A binder for this GntR-family transcriptional regulator from Alcanivoracaceae has to satisfy two kinds of chemistry at once. One side of the site is a helix rich in arginine and lysine, whose charged tips favor water or polar partners while their long stems can be buried. The other side is largely nonpolar, made of leucine, methionine and phenylalanine. All structures and outcomes described here are computed, not measured.

Target sequence: MMTLDDFEIHDISAFPVVRFFPASLPEGYALRWEEEMNALIAQPEPFVVLLGNAEVAQETHQDRKRRTLWLKRNRDALARACKGMVGVQPNAAKRLVMQTQSAALAGLFNVPLRIVASVEEAERLGRVFLSE

Starting design, a minibinder of 70 residues: SVKLTEEEYEKLSPDEYYEQRAKEQLAVLRLAGIPIPPSATVESVAEDLRRTGGNSPFQMMVEMLLEKLN

Here is the predicted structure of the unmutated complex.
Amino acid sequence: MMTLDDFEIHDISAFPVVRFFPASLPEGYALRWEEEMNALIAQPEPFVVLLGNAEVAQETHQDRKRRTLWLKRNRDALARACKGMVGVQPNAAKRLVMQTQSAALAGLFNVPLRIVASVEEAERLGRVFLSE
Amino acid sequence: SVKLTEEEYEKLSPDEYYEQRAKEQLAVLRLAGIPIPPSATVESVAEDLRRTGGNSPFQMMVEMLLEKLN
């Protein structure tokens, strides 16, 4: 198991529930994000990812590109290790749009994806994905 | 083709990167059978991508599904 002292971008204090809730995305962050994701897919325990704060985060195109390339390179390994993803969107109108989009994509995707209103709900649902 | 090699991706300028991501998102939406309104062009989607954060569940899902495009 990875130690909690090693992670700065992802919150693994409740591992195997992993939280990516950045307050900011400073230039260069994606290198550390990538190192942490590599550690997650390399260890044997399945995990889930909770995602939030997308509307408040701004990142450089270089960081976006690095993250995009990592996902393309590691898509199969991530799909094997990650039992689900849960997005948090408190705004009801935005959440309905995201839910509609994710439901339409669910048939193409082997990893469960849900959008919920709160972190507490996301943690509960993430643990459900882990039990399946 | 919507798929680029890693080397091709690394060479993209900022404008080319967002254009490519917009093409990828539209291709995934078409694969999923989601209606695309006429106002959703590569240019308009690229502009929206410039304004959004990078941790969006929808964007991450688009990236993971691109391998299903032929």
């Amino acid at each position: 198991m990875m130690t909690l002292d090693d992670f700065e971008i992802h919150d693994i204090s409740a591992f195997p529930v992993v939280r990516f809730f950045p307050a900011s995305l400073p230039e260069g962050y994606a290198l550390r994000w990538e190192e942490e994701m590599n550690a997650l897919i390399a260890q044997p325990e399945p995990f889930v990812v909770l995602l939030g704060n997308a509307e408040v985060a701004q990142e450089t195109h270089q960081d976006r590109k690095r993250r995009t390339l990592w996902l393309k390179r590691n898509r199969d390994a991530l799909a094997r290790a990650c039992k689900g993803m849960v997005g948090v969107q408190p705004n009801a109108a935005k959440r309905l749009v995201m839910q509609t989009q994710s439901a339409a994509l669910a048939g193409l995707f082997n990893v469960p994806l849900r959008i919920v209103a709160s972190v507490e709900e996301a943690e509960r649902l993430g643990r459900v994905f882990l039990s399946e | 083709s919507v798929k680029l090699t890693e080397e091709e991706y690394e060479k993209l300028s900022p404008d080319e990167y967002y254009e490519q991501r917009a093409k990828e998102q539209l291709a995934v939406l078409r694969l999923a059978g989601i209606p695309i309104p006429p106002s959703a062009t590569v240019e308009s989607v690229a502009e929206d991508l410039r304004r959004t954060g990078g941790n969006s569940p929808f964007q991450m899902m688009v990236e993971m599904l691109l391998e299903k495009l032929n």

The binder has four helices. The first two meet the target's basic helix, and the fourth reaches across the nonpolar surface. Substituted residues always belong to the binder, and the partners they touch belong to the target.

The first variant combines Y17D and A32K in helix 2. Tyr17 lies against Arg64 and Lys65 and hydrogen-bonds to Thr68 and the Arg64 backbone, while Ala32 touches Leu105. The variant ranks worse than the start and cannot be placed reliably on the target. Aspartate is probably too short to replace the ring, and lysine brings charge to a nonpolar contact, so either could be responsible.

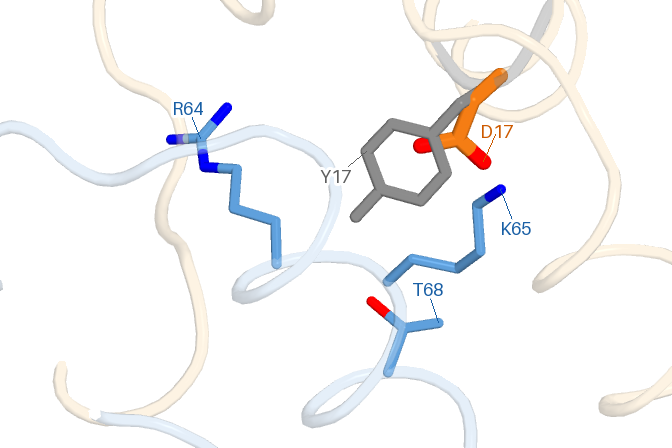
Y17D laid onto the earlier pose near target Arg64, Lys65 and Thr68, with the old side chain gray, the new one orange and target residues blue. In every panel, a dashed line is a polar contact in that particular model; the text follows the consensus of the predictions, so the two can differ.

M61W and E63L alter helix 4. Met61 contacts Ser102, Leu105, Phe109 and Leu113, and Glu63 forms a salt bridge with Arg67 and a hydrogen bond to Thr68. The ranking hardly moves, so the start is retained. Trp61 shifts toward Met85, Val111 and Pro112, and Leu63 rests on Thr68, Leu71 and Lys72. Nonpolar packing may offset the lost polar bonds.

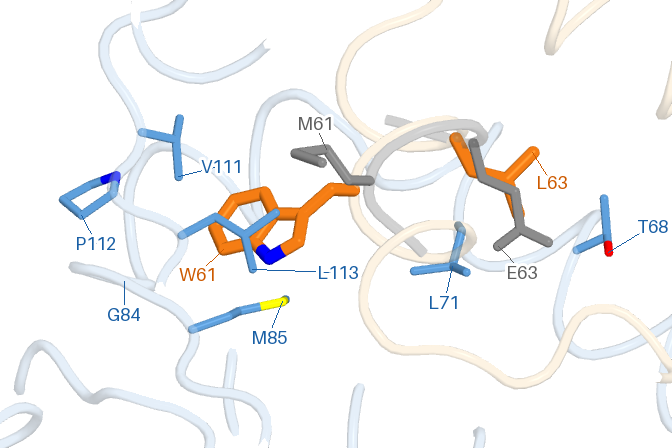
M61W and E63L with target Thr68, Leu71, Met85, Val111 and Leu113.

E63I replaces the same glutamate, now together with E67L, where Glu67 lies against Arg75. This pair is expected to enhance affinity and becomes the best design so far. Ile63 covers Thr68 and Leu71, Leu67 stays on Arg75, and binder Tyr18 gains a hydrogen bond to target Arg64. Despite its positive charge, this stretch of the target seems to suit nonpolar partners, although the two contributions cannot be separated.

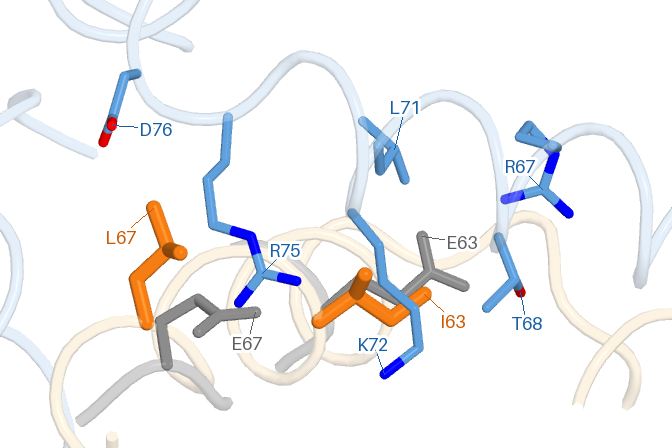
E63I and E67L with target Arg67, Thr68, Leu71 and Arg75.

On this new background, Y18F removes the hydroxyl bonded to Arg64, and L67E restores the glutamate beside Arg75. The variant ranks far worse, with no dependable model of the complex. It gives up a hydrogen bond and reverses one of the two substitutions just adopted, and both may matter.

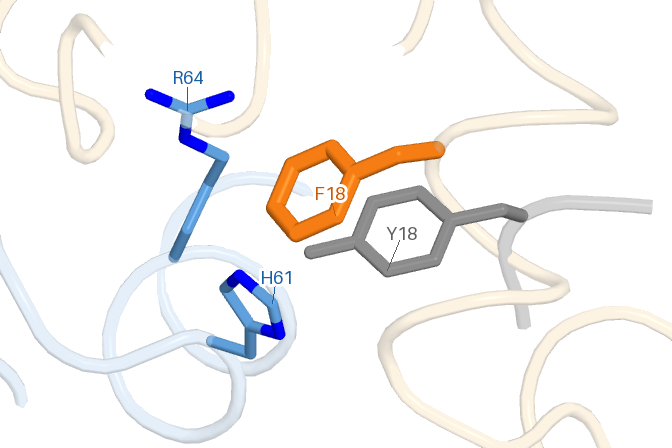
Y18F beside target His61 and Arg64.

L49M changes a helix 3 leucine that only grazes Arg64, and F58R changes a helix 4 ring resting on Gln101 and Leu105. Together they are predicted to reduce affinity. Met49 remains peripheral, while Arg58 loses the ring's contacts and just brushes Met98. Backbone hydrogen bonds from binder Arg50 and Gly54 also disappear. A cation is plausibly a poor fit at the edge of the nonpolar surface.

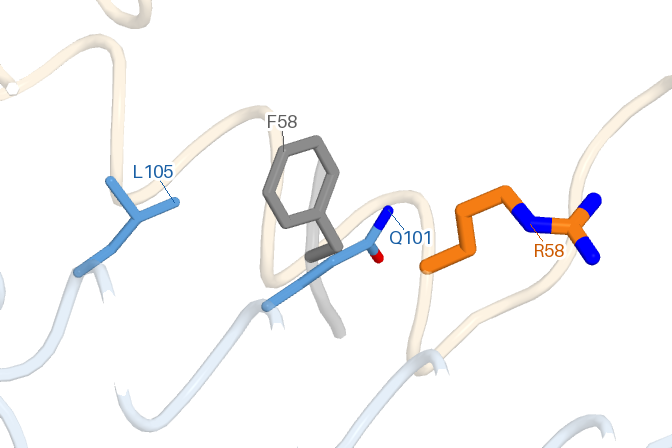
F58R with target Gln101 and Leu105.

S13Q and R21H affect a loop serine and a helix 2 arginine that lightly touch His61 and Thr68, respectively. The result ranks far worse than the best design so far, and its binding geometry is uncertain. Such slight contacts do not explain the loss.

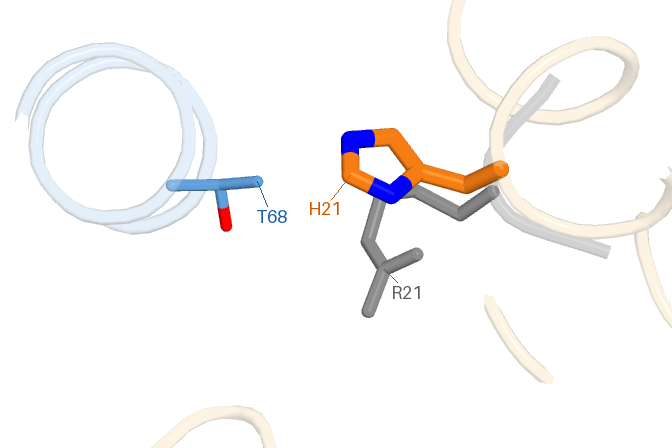
R21H near target Thr68.

Y18F, at the Arg64 contact, is next paired with L66A, which shortens a helix 4 leucine that scarcely reaches Lys72. A large reduction in affinity is predicted, and no clear pose emerges. Because Leu66 contributes so little to the interface, the missing hydroxyl is the likelier cause, though an effect on the binder's fold is possible.

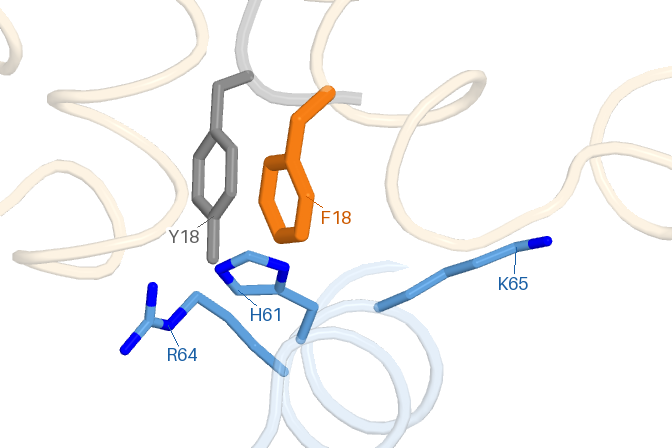
Y18F with target His61, Arg64 and Lys65.

R21A trims the arginine near Thr68, while P57K replaces a proline early in helix 4 that nestles among Leu51, Met98 and Ile115. The pair ranks far worse and yields no trustworthy complex. Burying a lysine among those side chains would probably be costly, but the loss of Arg21 may also count.

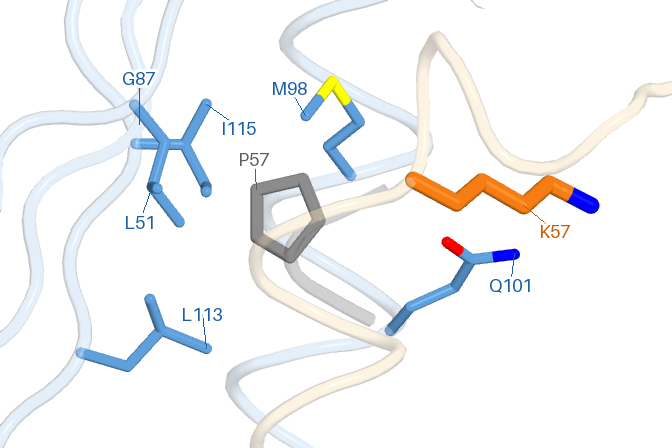
P57K laid onto the earlier pose among target Leu51, Met98 and Ile115.

P14S and K68L act on different helices. Pro14 touches His61, and Lys68 both leans on Leu108 and hydrogen-bonds to its backbone. Affinity is expected to be greatly reduced, and the binder's placement is unresolved. Serine lacks proline's rigid ring, and a leucine side chain cannot donate a hydrogen bond, so each offers a plausible explanation.

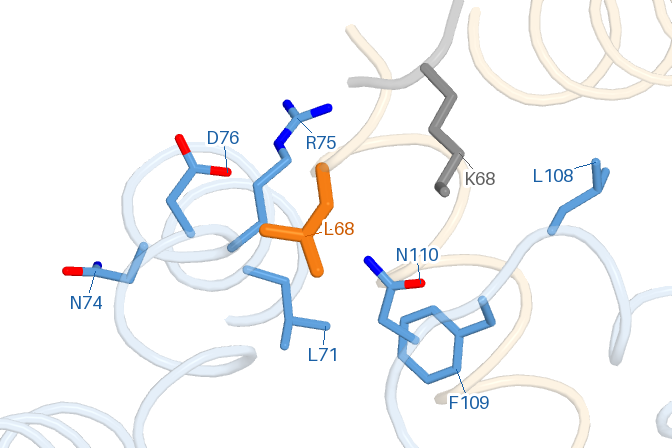
K68L laid onto the earlier pose near target Arg75, Leu108 and Phe109.

G53Q and G54D add side chains to the loop before helix 4, where Gly53 skims Arg64 and Gly54 makes a backbone hydrogen bond to Arg67. The variant ranks about level with the best design so far and is not kept. Asp54 preserves that bond and forms a salt bridge with Arg64, while Gln53 makes only glancing contacts. Binder Tyr18 loses its bond to Arg64, so the arginine may simply have exchanged partners.

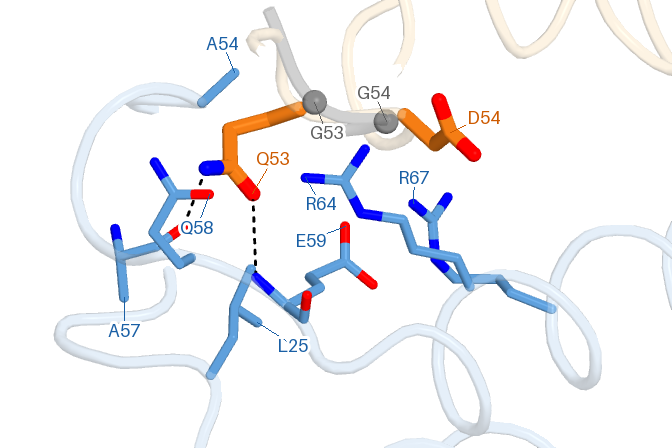
G53Q and G54D with target Ala54, Gln58, Arg64 and Arg67.

Another variant joins Y18F, beside Arg64, to L65A in helix 4, where Leu65 contacts Leu105, Leu108 and Phe109. It ranks far worse and has no well-defined pose. Alanine probably leaves part of that nonpolar cluster uncovered, which would add to any cost of losing the hydroxyl.

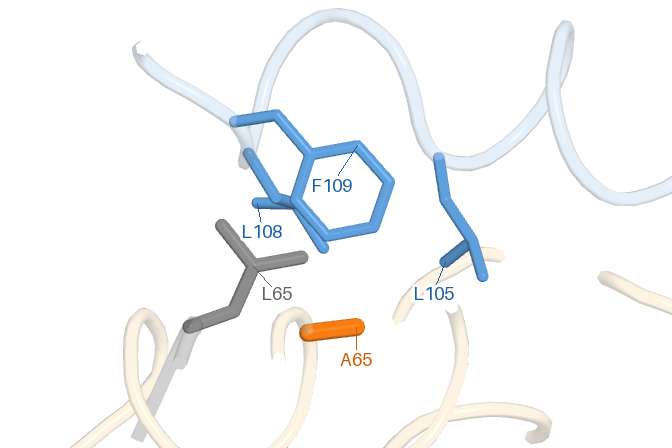
L65A facing target Leu105, Leu108 and Phe109.

E6D and L67A both shorten side chains. Glu6 in helix 1 pairs with Arg73, and Leu67 lies on Arg75. This variant ranks far better and takes over as the best design so far. Asp6 keeps the salt bridge and also fits against Leu69 and Arg73, while Ala67 still touches Arg75. Elsewhere, binder Asn55 gains a hydrogen bond to Arg67 and binder Leu66 settles on Lys72, although binder Glu24 and Lys68 lose polar bonds. The shorter side chains may allow a closer fit, but neither can be credited alone.

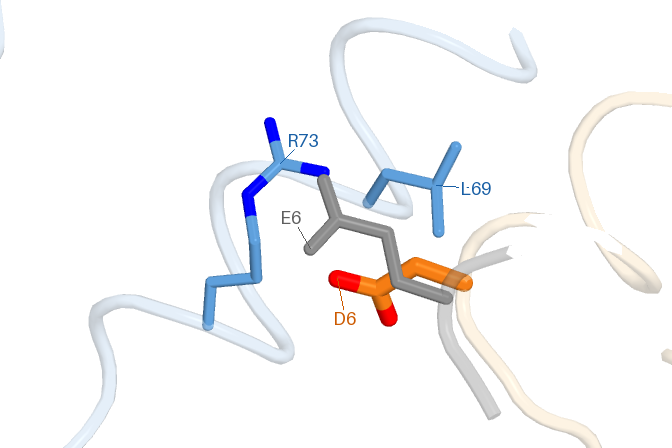
E6D with target Leu69 and Arg73.

M61I and L65A are made on that design, in which Met61 meets Ser102, Leu105, Phe109 and Leu113, and Leu65 spans Leu105, Leu108 and Phe109. The predicted effect is a sharp reduction in affinity. Ile61 keeps the methionine's partners, whereas Ala65 reaches only Leu108. Lost packing at position 65 is a likely cause, though β-branched isoleucine may also sit less comfortably in the helix.

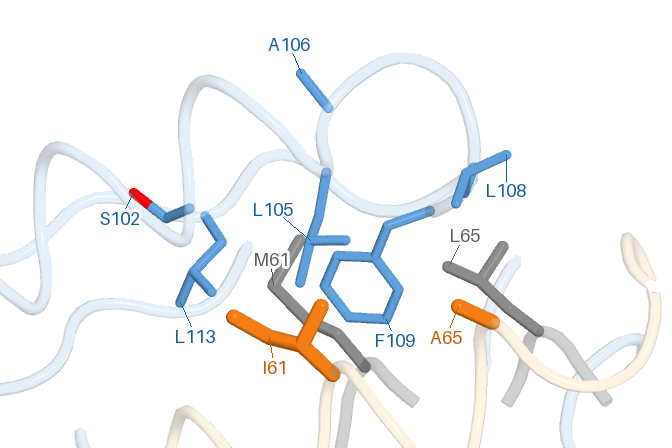
M61I and L65A with target Ser102, Leu105, Leu108, Phe109 and Leu113.

L29F adds a ring to helix 2, where Leu29 makes faint contact with Leu105, and F58V removes the ring lying on Gln101 and Leu105. The combination ranks better, and both substitutions are carried forward. Phe29 and Val58 now share Gln101, and binder Tyr18 gains packing against His61 and Arg64 and a hydrogen bond to His61. The benefit may come from a small reseating of the binder as much as from local contacts.

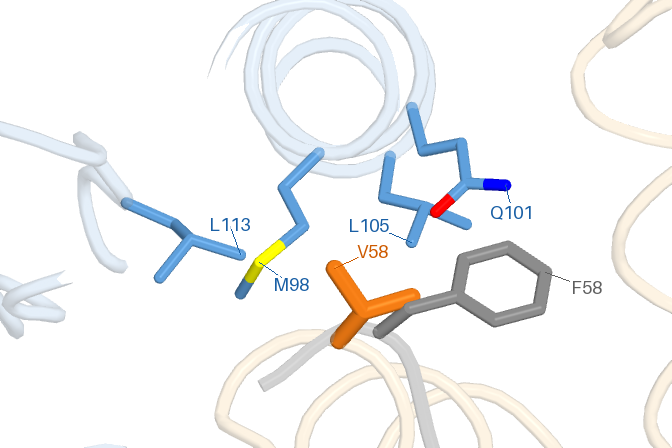
F58V with target Met98, Gln101 and Leu105.

M61F and M64W put aromatic rings in place of two methionines. Met61 touches Leu105, Phe109 and Leu113, and Met64 sits among Leu71, Arg75, Leu78, Met85 and Phe109. The variant ranks far worse. Phe61 leaves Leu105 and Phe109, and Trp64 gives up Leu71 and Phe109 for Ala79, Val111 and Leu113. Two rigid rings seem unable to follow the surface as the flexible methionines do.

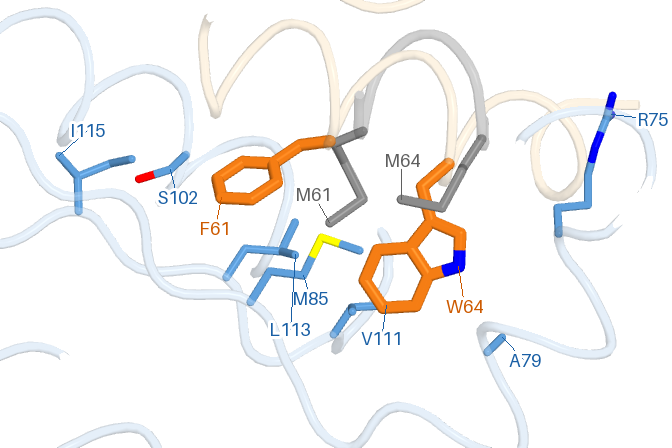
M61F and M64W with target Arg75, Ala79, Met85, Val111 and Leu113.

Y18F is then combined with A67E. Tyr18 now hydrogen-bonds to both His61 and Arg64, and Ala67 touches Arg75. The pair is expected to reduce affinity greatly, and the modelled complex is unreliable. The loss of the hydroxyl is again a likely factor, and placing an acid beside Arg75 evidently does not compensate.

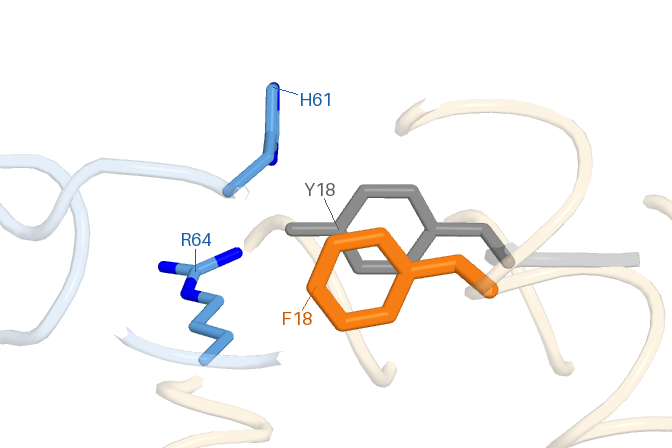
Y18F laid onto the earlier pose beside target His61 and Arg64.

M64D and L65M change neighbors on helix 4: the methionine surrounded by Leu71, Leu78, Met85 and Phe109, and the leucine on Leu105, Leu108 and Phe109. The outcome is a far worse ranking. Asp64 retains only Phe109, and Met65 loses Leu105. A short carboxylate in a nonpolar pocket is probably the larger problem, since it must shed water while filling little space.

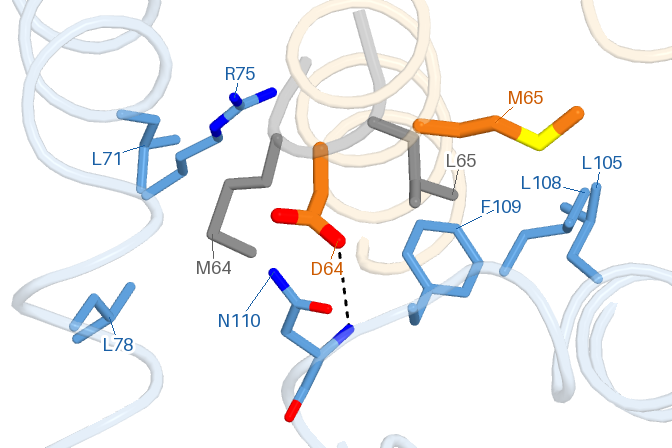
M64D and L65M with target Leu71, Leu78, Leu105, Leu108 and Phe109.

M61F, at the contact with Leu105, Phe109 and Leu113, is also paired with L66A, where Leu66 rests on Lys72. Predicted affinity is essentially unchanged, and the variant is not adopted. Phe61 keeps those partners and adds Met85 and Val111, while Ala66 nearly lets go of Lys72. A ring at position 61 thus appears acceptable with Met64 in place, which suggests that the trouble with the two-ring variant involves Trp64.

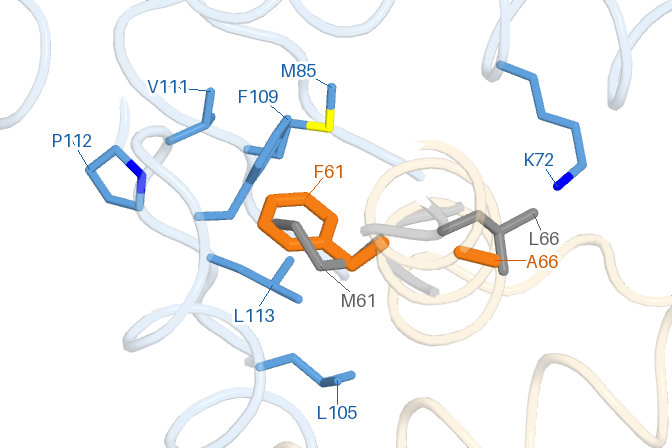
M61F and L66A with target Lys72, Met85, Leu105, Phe109 and Leu113.

The best design overall carries E6D, L29F, F58V, E63I and E67A, the last reached by way of leucine. It ranks far better than the start, and its interface is predicted with confidence.

Final sequence: SVKLTDEEYEKLSPDEYYEQRAKEQLAVFRLAGIPIPPSATVESVAEDLRRTGGNSPVQMMVIMLLAKLN

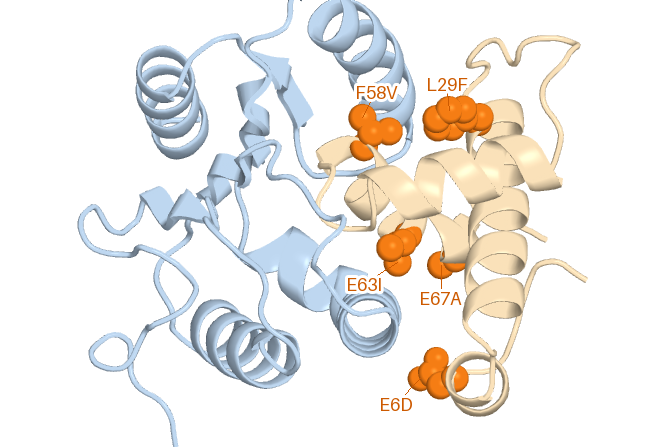
The final complex, with the target pale blue, the binder pale orange and the side chains that differ from the start as orange spheres.

Against this target, the predictions favor a nonpolar face on binder helix 4, built from Pro57, Met60, Met61, Met64 and Leu65. Position 61 tolerates an aromatic ring, whereas 64 appears to need a flexible, uncharged chain and 65 the reach of leucine. Where this helix meets the target's basic helix, isoleucine at 63 and alanine at 67 are favored over glutamates, and Phe29 with Val58 suits the edge near target Gln101.

The favored polar contacts come from a short acid at binder position 6, facing target Arg73, and from tyrosines at 17 and 18, facing target His61, Arg64 and Thr68. Every variant with phenylalanine at 18 ranks far worse, although that substitution, like all the others, is never tested alone. With the same caution, the predictions favor keeping binder Pro14, Arg21 and Lys68, and avoiding charge at 57, 58 or 64, alanine at 65, and large rings at 61 and 64 together.